# Designing a nanobody against a ChrR-like cupin

The target is a ChrR-like cupin domain-containing protein from Pseudomonadota, possibly just one domain of it.

Target sequence: MTKYVMKNEREFKDDSAVGHAIPRAVLYDGMGFQTSVVRMYKGQDLGMHRHDSWVQVFVLSGRLHCSIEDRECGPGDYYCVEPGDEHREIGLEDNTDILLIKALPNIQYQVEPQPV

Starting nanobody sequence: QVQLVESGGGLVQAGDSLTLSCAASGRTDGLIEMGWFRQHPGKEREFVASIFSRSGIIYYADSVKGRFTISRDDVKNMVYLQMNSLKPEDTAVYYCAAIVLLIVGGRRRFKRYWGQGTQVTVSS

Predicted complex (target, then binder):
């Protein structure tokens, strides 16, 4: 059965999955994965974290800084985070919307760099 | 191992300027970010400013934006913090920090290194 969520039907709800309230609109949840739109604001720092399963990101609007390769990502850019890789995202503009696709289950851990 | 050495701290009057310097040495391949944190008496370290090595992207804490400027020496692994319009609230130990990318067991990991800190005291 085809499922639709049109742009004007997105329902953003605060989600604390990363330890911060982040607006998220779930588009699909089933068959071992979730697809959602996540909205970041300028200067929002998600902190160093990792996931125990894969995560894919496609930027829909705005701009973010991905520390994996020290790259700016804007509309049309894509990256994939392998299970266990540490990474950090920082919003560079308000209304930075990303399409986030993640395997389920997918446990996220906040990570601090170890002191020397 | 990376070693970080800060300099430039001291006692100044409110409204004065100071420049802090930090030199990174040792195994600096994989260095992706350098920056500054500060620790007020009885409080946790807080972020002040950082700069990324490849992109040159800069971040500031809101409390210092417009007053502090971070910069780096492109040839040397050095960063500087120019602190203008200093306030008594800026009194803290300032720590240089560096983030290094490591590959551990085939996975990307980040390790943060700290300097010993330099005292900045701003009298009213």
């Amino acid at each position: 059965m085809t499922k639709y969520v049109m742009k004007n039907e997105r329902e953003f709800k605060d989600d604390s999955a990363v330890g911060h309230a982040i607006p998220r609109a779930v588009l699909y949840d089933g068959m071992g994965f979730q697809t959602s739109v996540v909205r970041m604001y300028k200067g929002q720092d998600l902190g160093m974290h990792r996931h125990d399963s894969w995560v894919q990101v496609f930027v829909l609007s705005g701009r973010l800084h991905c520390s994996i390769e020290d790259r700016e990502c804007g509309p049309g850019d894509y990256y994939c985070v392998e299970p266990g890789d540490e990474h950090r995202e920082i919003g560079l503009e308000d209304n930075t919307d990303i399409l986030l696709i993640k395997a389920l289950p997918n446990i996220q851990y906040q990570v601090e760099p170890q002191p020397v | 191992q990376v070693q970080l050495v800060e300099s430039g701290g001291g006692l100044v009057q409110a409204g004065d300027s100071l420049t802090l310097s930090c030199a990174a040495s040792g195994r600096t391949d994989g260095l992706i970010e350098m920056g500054w944190f500060r620790q007020h008496p009885g409080k946790e370290r807080e972020f002040v400013a950082s700069i990324f090595s490849r992109s040159g992207i800069i971040y500031y804490a809101d409390s210092v934006k417009g007053r502090f400027t971070i910069s780096r020496d492109d040839v040397k692994n050095m960063v500087y913090l120019q602190m203008n319009s200093l306030k008594p609230e800026d009194t803290a130990v300032y720590y240089c920090a560096a983030i290094v990318l490591l590959i551990v067991g085939g996975r990307r990991r980040f390790k943060r290194y700290w300097g010993q800190g330099t005292q900045v005291t701003v009298s009213s």

Residues are numbered sequentially along each chain, without an antibody numbering scheme. The site includes target His65 and the nearby acidic residues Asp70, Glu72 and Glu86. The nanobody approaches it mainly with two binding loops, CDR2 and CDR3.

All structures and outcomes here are computed, and none has been tested experimentally. Each design is built on the best design so far and compared with it, beginning with the starting nanobody. Changes are always in the binder, and target residues are labelled as such.

## The surface around target Asp70

Q: Binder Ser53 grazes target Asp70, Ile57 rests on target His65 and Glu72, and Ile99 has no steady partner. Arg109 bonds to target Gly84 and Glu86 but lies near the like charge of target Arg50. Is Ser53→Ile + Ile57→Tyr + Ile99→Thr + Arg109→Asn worth synthesizing?

A: No, it is predicted to bind far worse, and no reliable binding pose emerges. Asparagine cannot replace the arginine's salt bridge, and the bulkier residues may crowd CDR2, but the effects cannot be separated.

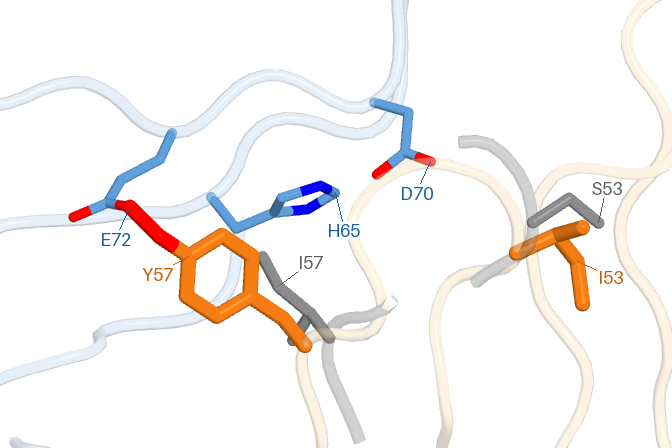
Ile57→Tyr and Ser53→Ile near target His65, Asp70 and Glu72, with old side chains gray, new ones orange and target residues blue. Only one of the repeated predictions is pictured each time, with dashes for its possible hydrogen bonds; the text follows the consensus of the predictions, so the two can differ.

Q: Would Arg54→Thr + Ile99→Pro hurt the binder's predicted grip? Arg54 hydrogen-bonds to target Asp70 and the backbone of target Glu69, close to target Arg71, while Ile99 has no regular contact.

A: Yes, the predicted grip is much weaker, with no dependable placement on the target. Threonine lacks arginine's reach and charge, and proline may distort the base of CDR3.

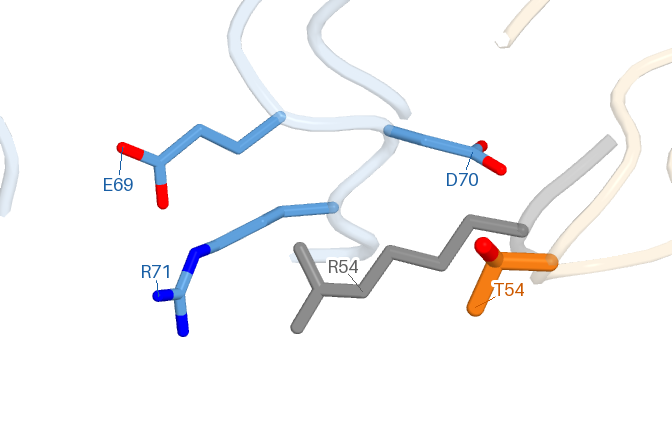
Arg54→Thr beside target Glu69, Asp70 and Arg71.

Q: Binder Phe52 lies against target His65 and Asp70, and Ser55 hydrogen-bonds to that aspartate through both backbone and side chain. Would you keep Phe52→Trp + Ser55→Asn or drop it?

A: Drop it; predicted binding suffers badly and the docking becomes uncertain. Both replacements are larger, so they may push CDR2 out of hydrogen-bonding range.

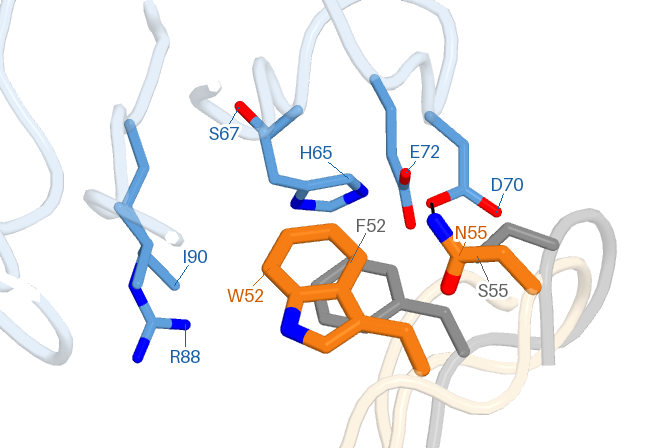
Phe52→Trp and Ser55→Asn near target His65, Ser67, Asp70 and Glu72.

Q: Is Ile32→Leu + Ser55→Thr + Ile57→Val + Phe110→Tyr predicted to give tighter binding, and so worth making? Ile32 brushes target Ser67, Ser55 bonds to target Asp70, and Ile57 touches target His65 and Glu72. Phe110 rests on target Met48, with a backbone hydrogen bond to target Glu86.

A: Yes, predicted binding improves, and this becomes the best design so far. Leu32 meets target Glu69, Val57 adds target Leu92, and Tyr110 hydrogen-bonds to the backbone of target Ile68. Thr55 keeps the bonds to target Asp70 while also touching target His65 and Glu72, plausibly because threonine retains the hydroxyl and adds a methyl group.

The pose shifts too. Binder framework residues Phe37, Arg45 and Phe47 reach target Pro113, Pro115 and Arg88, respectively, while binder Glu33 loses its salt bridge to target Arg88. The gain belongs to the changes as a set.

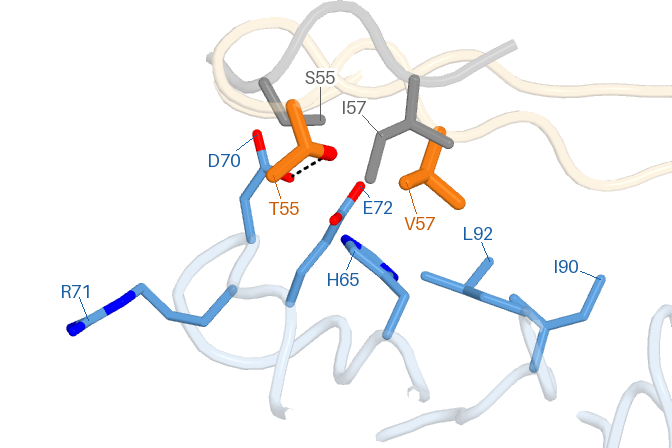
Ser55→Thr and Ile57→Val near target His65, Asp70, Glu72 and Leu92.

## Target His65 and the neighbouring loops

Q: Binder Phe52 now covers target His65, Ser67 and Asp70, and Val57 touches target His65, Glu72 and Leu92. Would Phe52→Glu + Val57→Gln weaken the modelled hold?

A: Yes, severely, according to the prediction, which finds no convincing pose. Both changes replace nonpolar packing surface with polar groups, and the glutamate probably repels target Asp70.

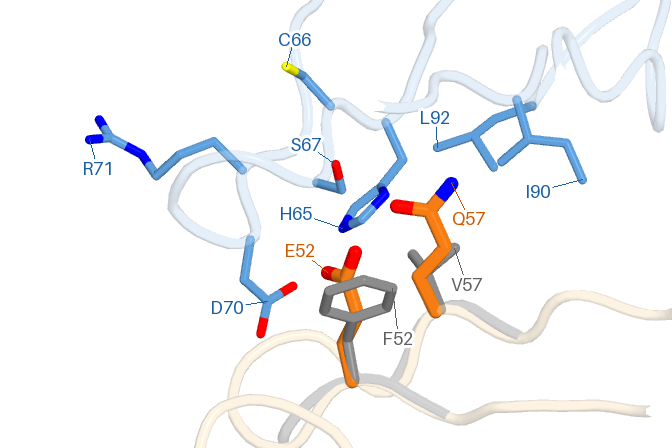
Val57→Gln and Phe52→Glu, laid onto the earlier pose, near target His65, Ser67, Asp70 and Leu92.

Q: Should Glu33→Asp + Phe52→Gln + Thr55→Ser + Tyr110→Phe be kept or dropped? Glu33 has no steady partner, Phe52 and Thr55 sit against target His65 and Asp70, and Tyr110 bonds to the backbone of target Ile68.

A: Drop it; computed binding falls sharply, without a trustworthy pose. Serine and phenylalanine both fitted these positions in the starting design, so suspicion falls on losing the ring at 52, though that change is not isolated.

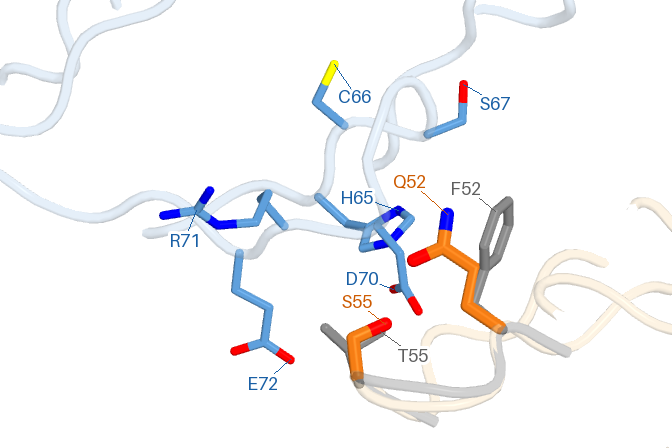
Thr55→Ser and Phe52→Gln, laid onto the earlier pose, near target His65, Ser67, Asp70 and Glu72.

Q: Binder Arg54 and Thr55 hold target Asp70, Val57 lies by target His65, and Arg108 forms salt bridges with target Glu69 and Asp85. Does Arg54→His + Thr55→Tyr + Val57→Tyr + Arg108→Phe merit synthesis?

A: No, it is expected to bind much more weakly, and its position on the target is unresolved. It gives up positive charge facing an acidic surface and puts large rings where compact side chains fitted, either of which could explain the loss.

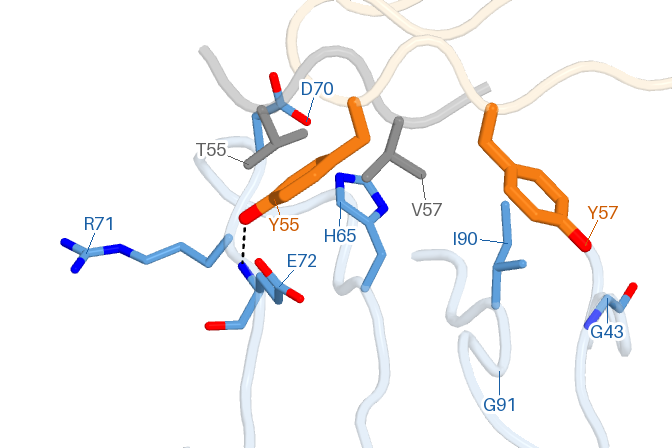
Thr55→Tyr and Val57→Tyr near target His65, Asp70, Glu72 and Ile90.

Q: Would Val57→Gln + Tyr110→Ser + Arg112→Lys loosen the predicted grip? Val57 contacts target His65, Glu72 and Leu92, Tyr110 bonds to the backbone of target Ile68, and Arg112 pairs with target Glu86.

A: Yes, the modelled loss is large. Ser110 hydrogen-bonds to target Glu86, and Lys112 reaches target Pro113 and Gln114. However, Gln57 only skims target Gly43, and binder Arg108 loses its salt bridge to target Glu69. The new contacts apparently cannot compensate for the lost packing and charge pairing.

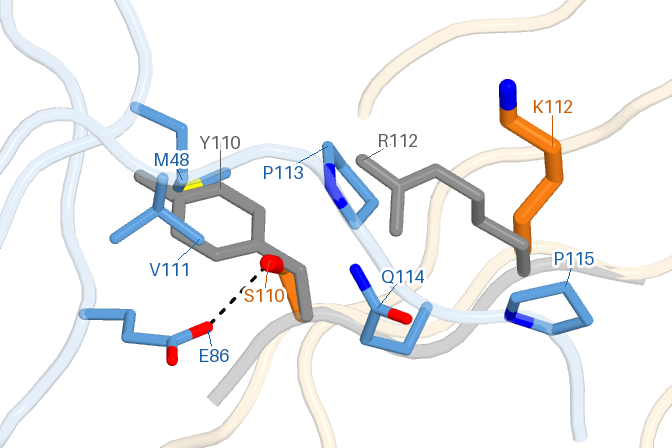
Arg112→Lys and Tyr110→Ser near target Met48, Glu86, Pro113 and Gln114, with the old binder laid onto the new pose.

Q: Binder Phe52, Thr55 and Val57 cluster around target His65, while Tyr110 bonds to target Ile68. Would you keep Phe52→Gln + Thr55→Ser + Val57→Ile + Tyr110→Lys?

A: No, drop it; predicted binding is far poorer and no pose is credible. Positions 55 and 57 merely return to their starting residues, which points toward the removal of the aromatic rings at 52 and 110.

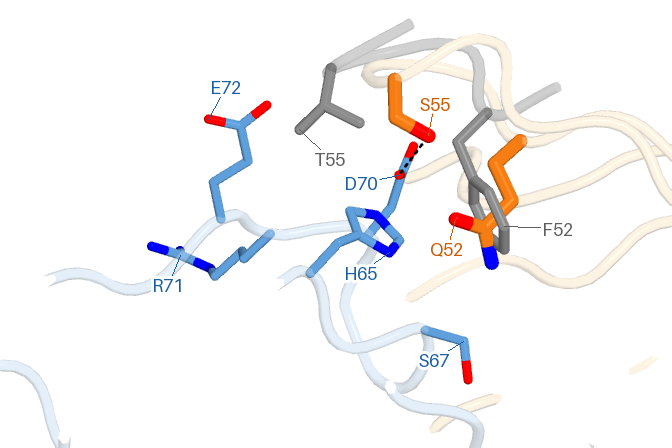
Thr55→Ser and Phe52→Gln near target His65, Ser67, Asp70 and Glu72.

Q: Is Phe52→Tyr + Tyr59→Ala + Arg108→Phe worth synthesizing? Phe52 covers target His65, Ser67 and Asp70, and Arg108 pairs with target Glu69 and Asp85. Tyr59 spreads across target Asp45, His65, Arg88, Glu89 and Ile90, hydrogen-bonding to the histidine and the isoleucine's backbone.

A: No, the prediction is much worse, with no settled binding arrangement. Alanine can supply neither tyrosine's broad surface nor its hydroxyl, and phenylalanine cannot form salt bridges. These likely costs leave the effect of Tyr52 itself unclear.

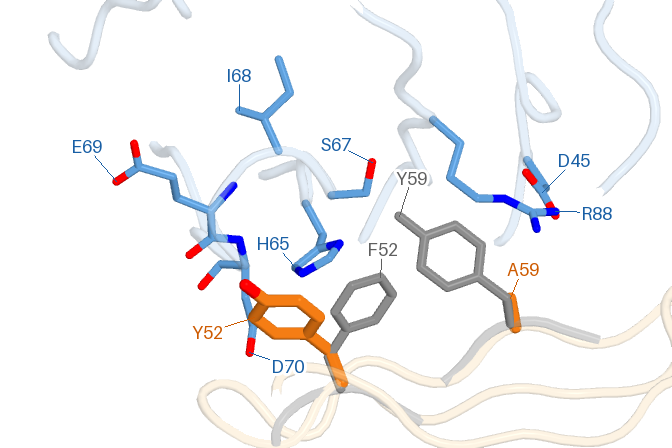
Tyr59→Ala and Phe52→Tyr, laid onto the earlier pose, near target Asp45, His65, Asp70 and Arg88.

## CDR3 and its surroundings

Q: Binder Gly106 makes no steady contact, and Arg112 has a salt bridge to target Glu86. Would Gly106→Asn + Arg112→His hurt computed binding?

A: No, it is predicted to help, making this the best design so far. His112 gives up the salt bridge and rests on target Val116, while Asn106 has no regular partner. The contacts do not clearly explain the gain, but that salt bridge appears dispensable.

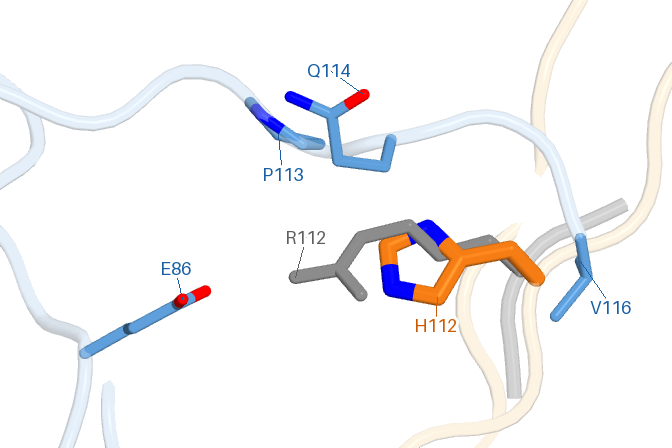
Arg112→His near target Glu86, Pro113, Gln114 and Val116.

Q: Would you keep or drop Arg54→Lys + Thr55→Ile + Leu101→Ile + Tyr113→Asn? Arg54 and Thr55 hydrogen-bond to target Asp70, Leu101 leans on target Glu69, and Tyr113 just reaches target Val116.

A: Drop it; expected binding is far weaker. Lys54 still bonds to target Asp70, and Asn113 touches target Val116. Ile55 stays against target Asp70 but makes no hydrogen bonds, and both Ile101 and binder Leu32 lose target Glu69. Isoleucine branches like threonine but has no hydroxyl, so a missing bonding partner for the aspartate is one likely cause.

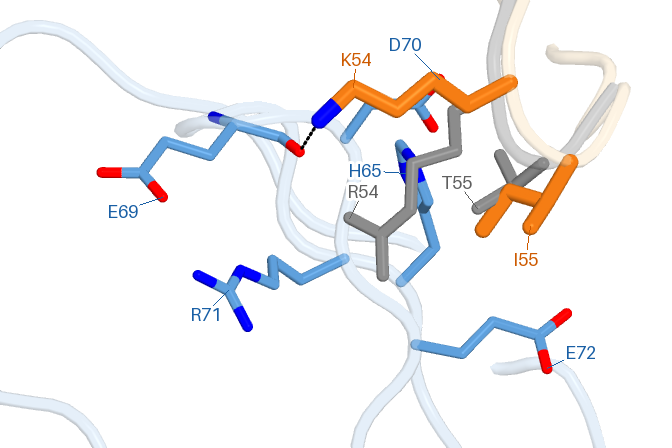
Thr55→Ile and Arg54→Lys near target His65, Glu69, Asp70 and Arg71.

Q: Binder Gly35, Ile99 and Lys111 all lack steady target contacts. Is Gly35→Ala + Ile99→Lys + Lys111→Tyr worth making?

A: Yes, binding is predicted to improve, and this is now the best design so far. Lys99 lies against target Ile68 and Tyr111 against target Pro113, while Ala35 has no steady contact. Binder Glu44 also gains target Gln114, the backbone of binder Phe47 bonds to target Glu112, and binder Arg109 meets target Val116.

Aromatic rings stack well on proline, so Tyr111 may help secure the target's C-terminal tail. Lysine may also suit the acidic surroundings, and neither can be credited alone.

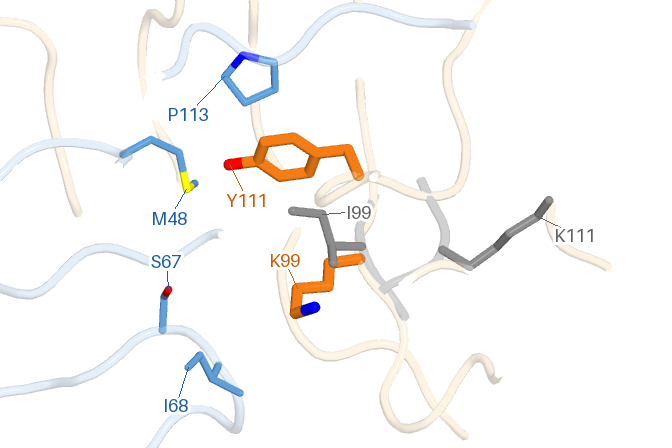
Lys111→Tyr and Ile99→Lys near target Met48, Ile68 and Pro113, with the old binder laid onto the new pose.

## The aromatic contacts and their neighbours

Q: Would Phe52→Tyr + Arg54→Tyr + Thr55→Asp + Tyr110→Asp harm the expected grip? Phe52, Arg54 and Thr55 surround target Asp70. Tyr110 now touches target Met48 and hydrogen-bonds to target Ser67 and Glu86.

A: Yes, the computed grip is far weaker, and no pose can be trusted. The new aspartates would face target Asp70 and Glu86 just as a positive charge is removed, so repulsion is a likely reason.

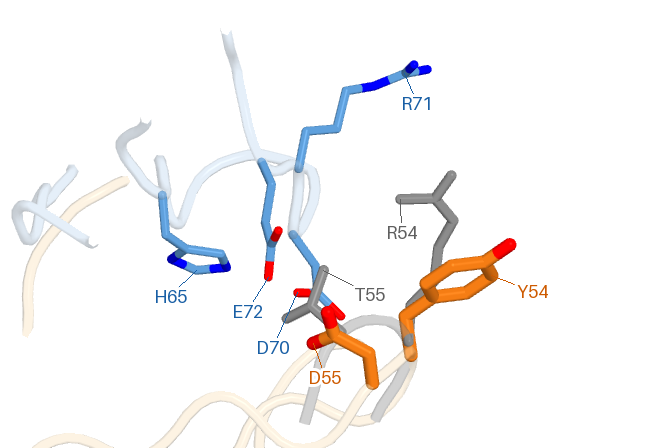
Thr55→Asp and Arg54→Tyr, laid onto the earlier pose, near target His65, Asp70, Arg71 and Glu72.

Q: Binder Phe52 spans target His65, Ser67 and Asp70, and Tyr111 rests on target Pro113. Is Phe52→Leu + Tyr111→His one to keep or drop?

A: Drop it; modelled binding declines steeply. Leu52 retains target His65 and Asp70 but misses Ser67, and His111 has no steady partner. Binder Glu44, Arg45 and Phe47 also lose their contacts with target Gln114 and Glu112. The smaller side chains seem to loosen both ends of the interface.

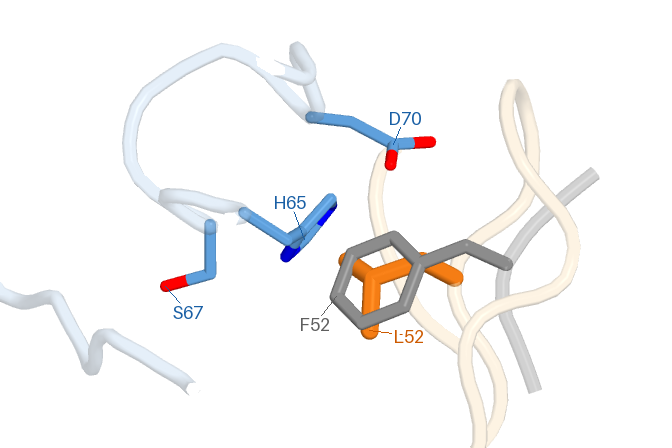
Phe52→Leu beside target His65, Ser67 and Asp70.

Q: Is Phe52→Gln + Asn106→Gly + Tyr111→Lys worth synthesizing? Phe52 touches target His65, Ser67 and Asp70, Asn106 has no regular partner, and Tyr111 touches target Pro113.

A: No, it is predicted to bind far less well. Gln52 also misses target Ser67, neither Gly106 nor Lys111 makes steady contact, and the same framework contacts with the tail disappear. The repeated pattern suggests that Tyr111 supports them, although both designs also replace Phe52.

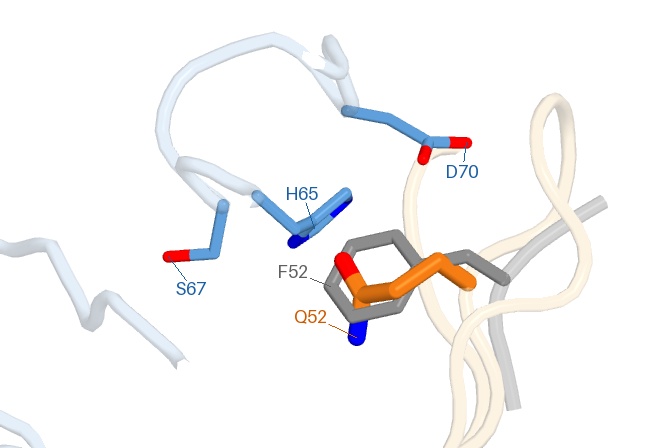
Phe52→Gln beside target His65, Ser67 and Asp70.

Q: Binder Phe52 and Tyr59 both lie against target His65, with Tyr59 also hydrogen-bonding to it and reaching target Arg88 and Ile90. Would Phe52→Trp + Tyr59→Arg weaken predicted binding?

A: Yes, greatly, in a prediction that yields no reliable pose. Tryptophan may be too large here, and arginine would bring positive charge close to target Arg88 while sacrificing the tyrosine ring.

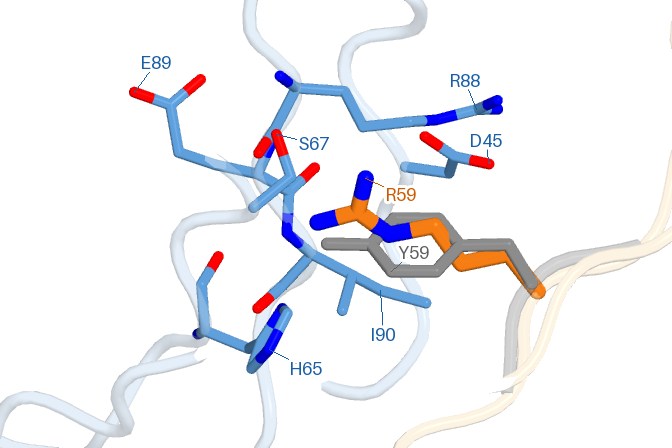
Tyr59→Arg, laid onto the earlier pose, near target Asp45, His65, Arg88 and Ile90.

Q: Would you keep or drop Arg54→Pro + Leu101→Met? Arg54 hydrogen-bonds to target Asp70, partly through its own backbone, and Leu101 touches target Glu69.

A: Drop it; predicted binding is much worse and the placement is uncertain. Proline has no backbone NH to donate and restricts the loop's shape, making it a likelier cause than the mild change to methionine.

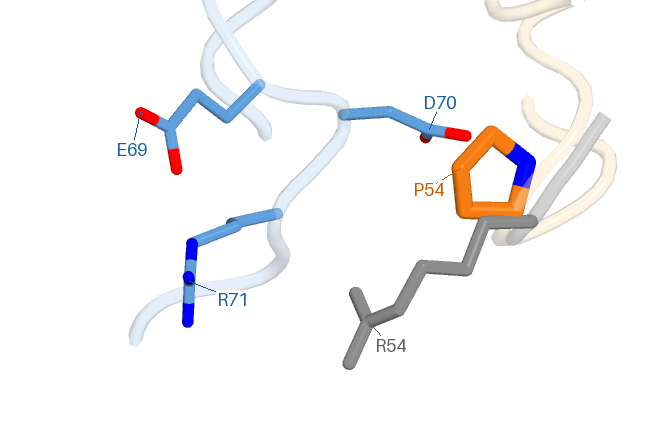
Arg54→Pro, laid onto the earlier pose, near target Glu69, Asp70 and Arg71.

## The whole interface

The best design overall carries Ile32→Leu + Gly35→Ala + Ser55→Thr + Ile57→Val + Ile99→Lys + Gly106→Asn + Phe110→Tyr + Lys111→Tyr + Arg112→His. It is predicted to bind far better than the starting nanobody, with a confidently modelled interface.

Final nanobody sequence: QVQLVESGGGLVQAGDSLTLSCAASGRTDGLLEMAWFRQHPGKEREFVASIFSRTGVIYYADSVKGRFTISRDDVKNMVYLQMNSLKPEDTAVYYCAAKVLLIVGNRRRYYHYWGQGTQVTVSS

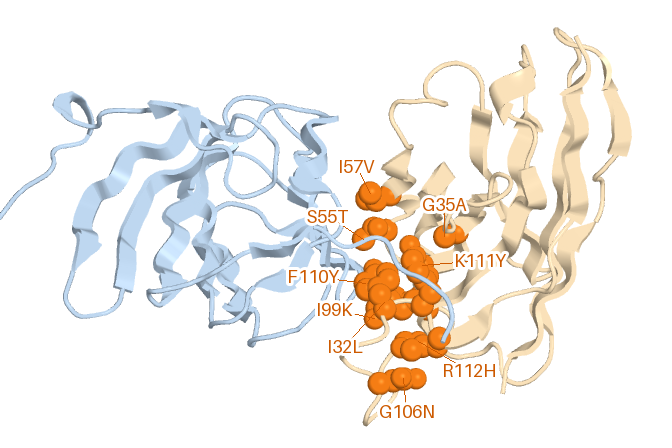
The whole final complex, with the target pale blue, the binder pale orange and side chains that differ from the start as orange spheres.

Every design combines several changes, so preferences at single positions remain inferences. In CDR2, the predictions favor Phe52 over target His65 and Ser67, with Arg54 and a small hydroxyl-bearing residue, Thr55, holding target Asp70. They also favor a compact nonpolar side chain at 57 and the ring and hydroxyl of Tyr59 beside target His65.

Elsewhere, the favored binder has Leu32 and Leu101 against target Glu69, Lys99 against target Ile68, and Arg107 paired with target Glu82. Tyr110 bridges target Met48, Ser67 and Glu86. Tyr111 lies on target Pro113, while framework residues Phe37, Glu44, Arg45, Phe47 and Trp114 line the target's tail.

The predictions argue against placing acidic side chains opposite target Asp70 or Glu86, putting bulky rings at 55 or 57, introducing proline at 54, and replacing the aromatic residues at 52, 59 or 111.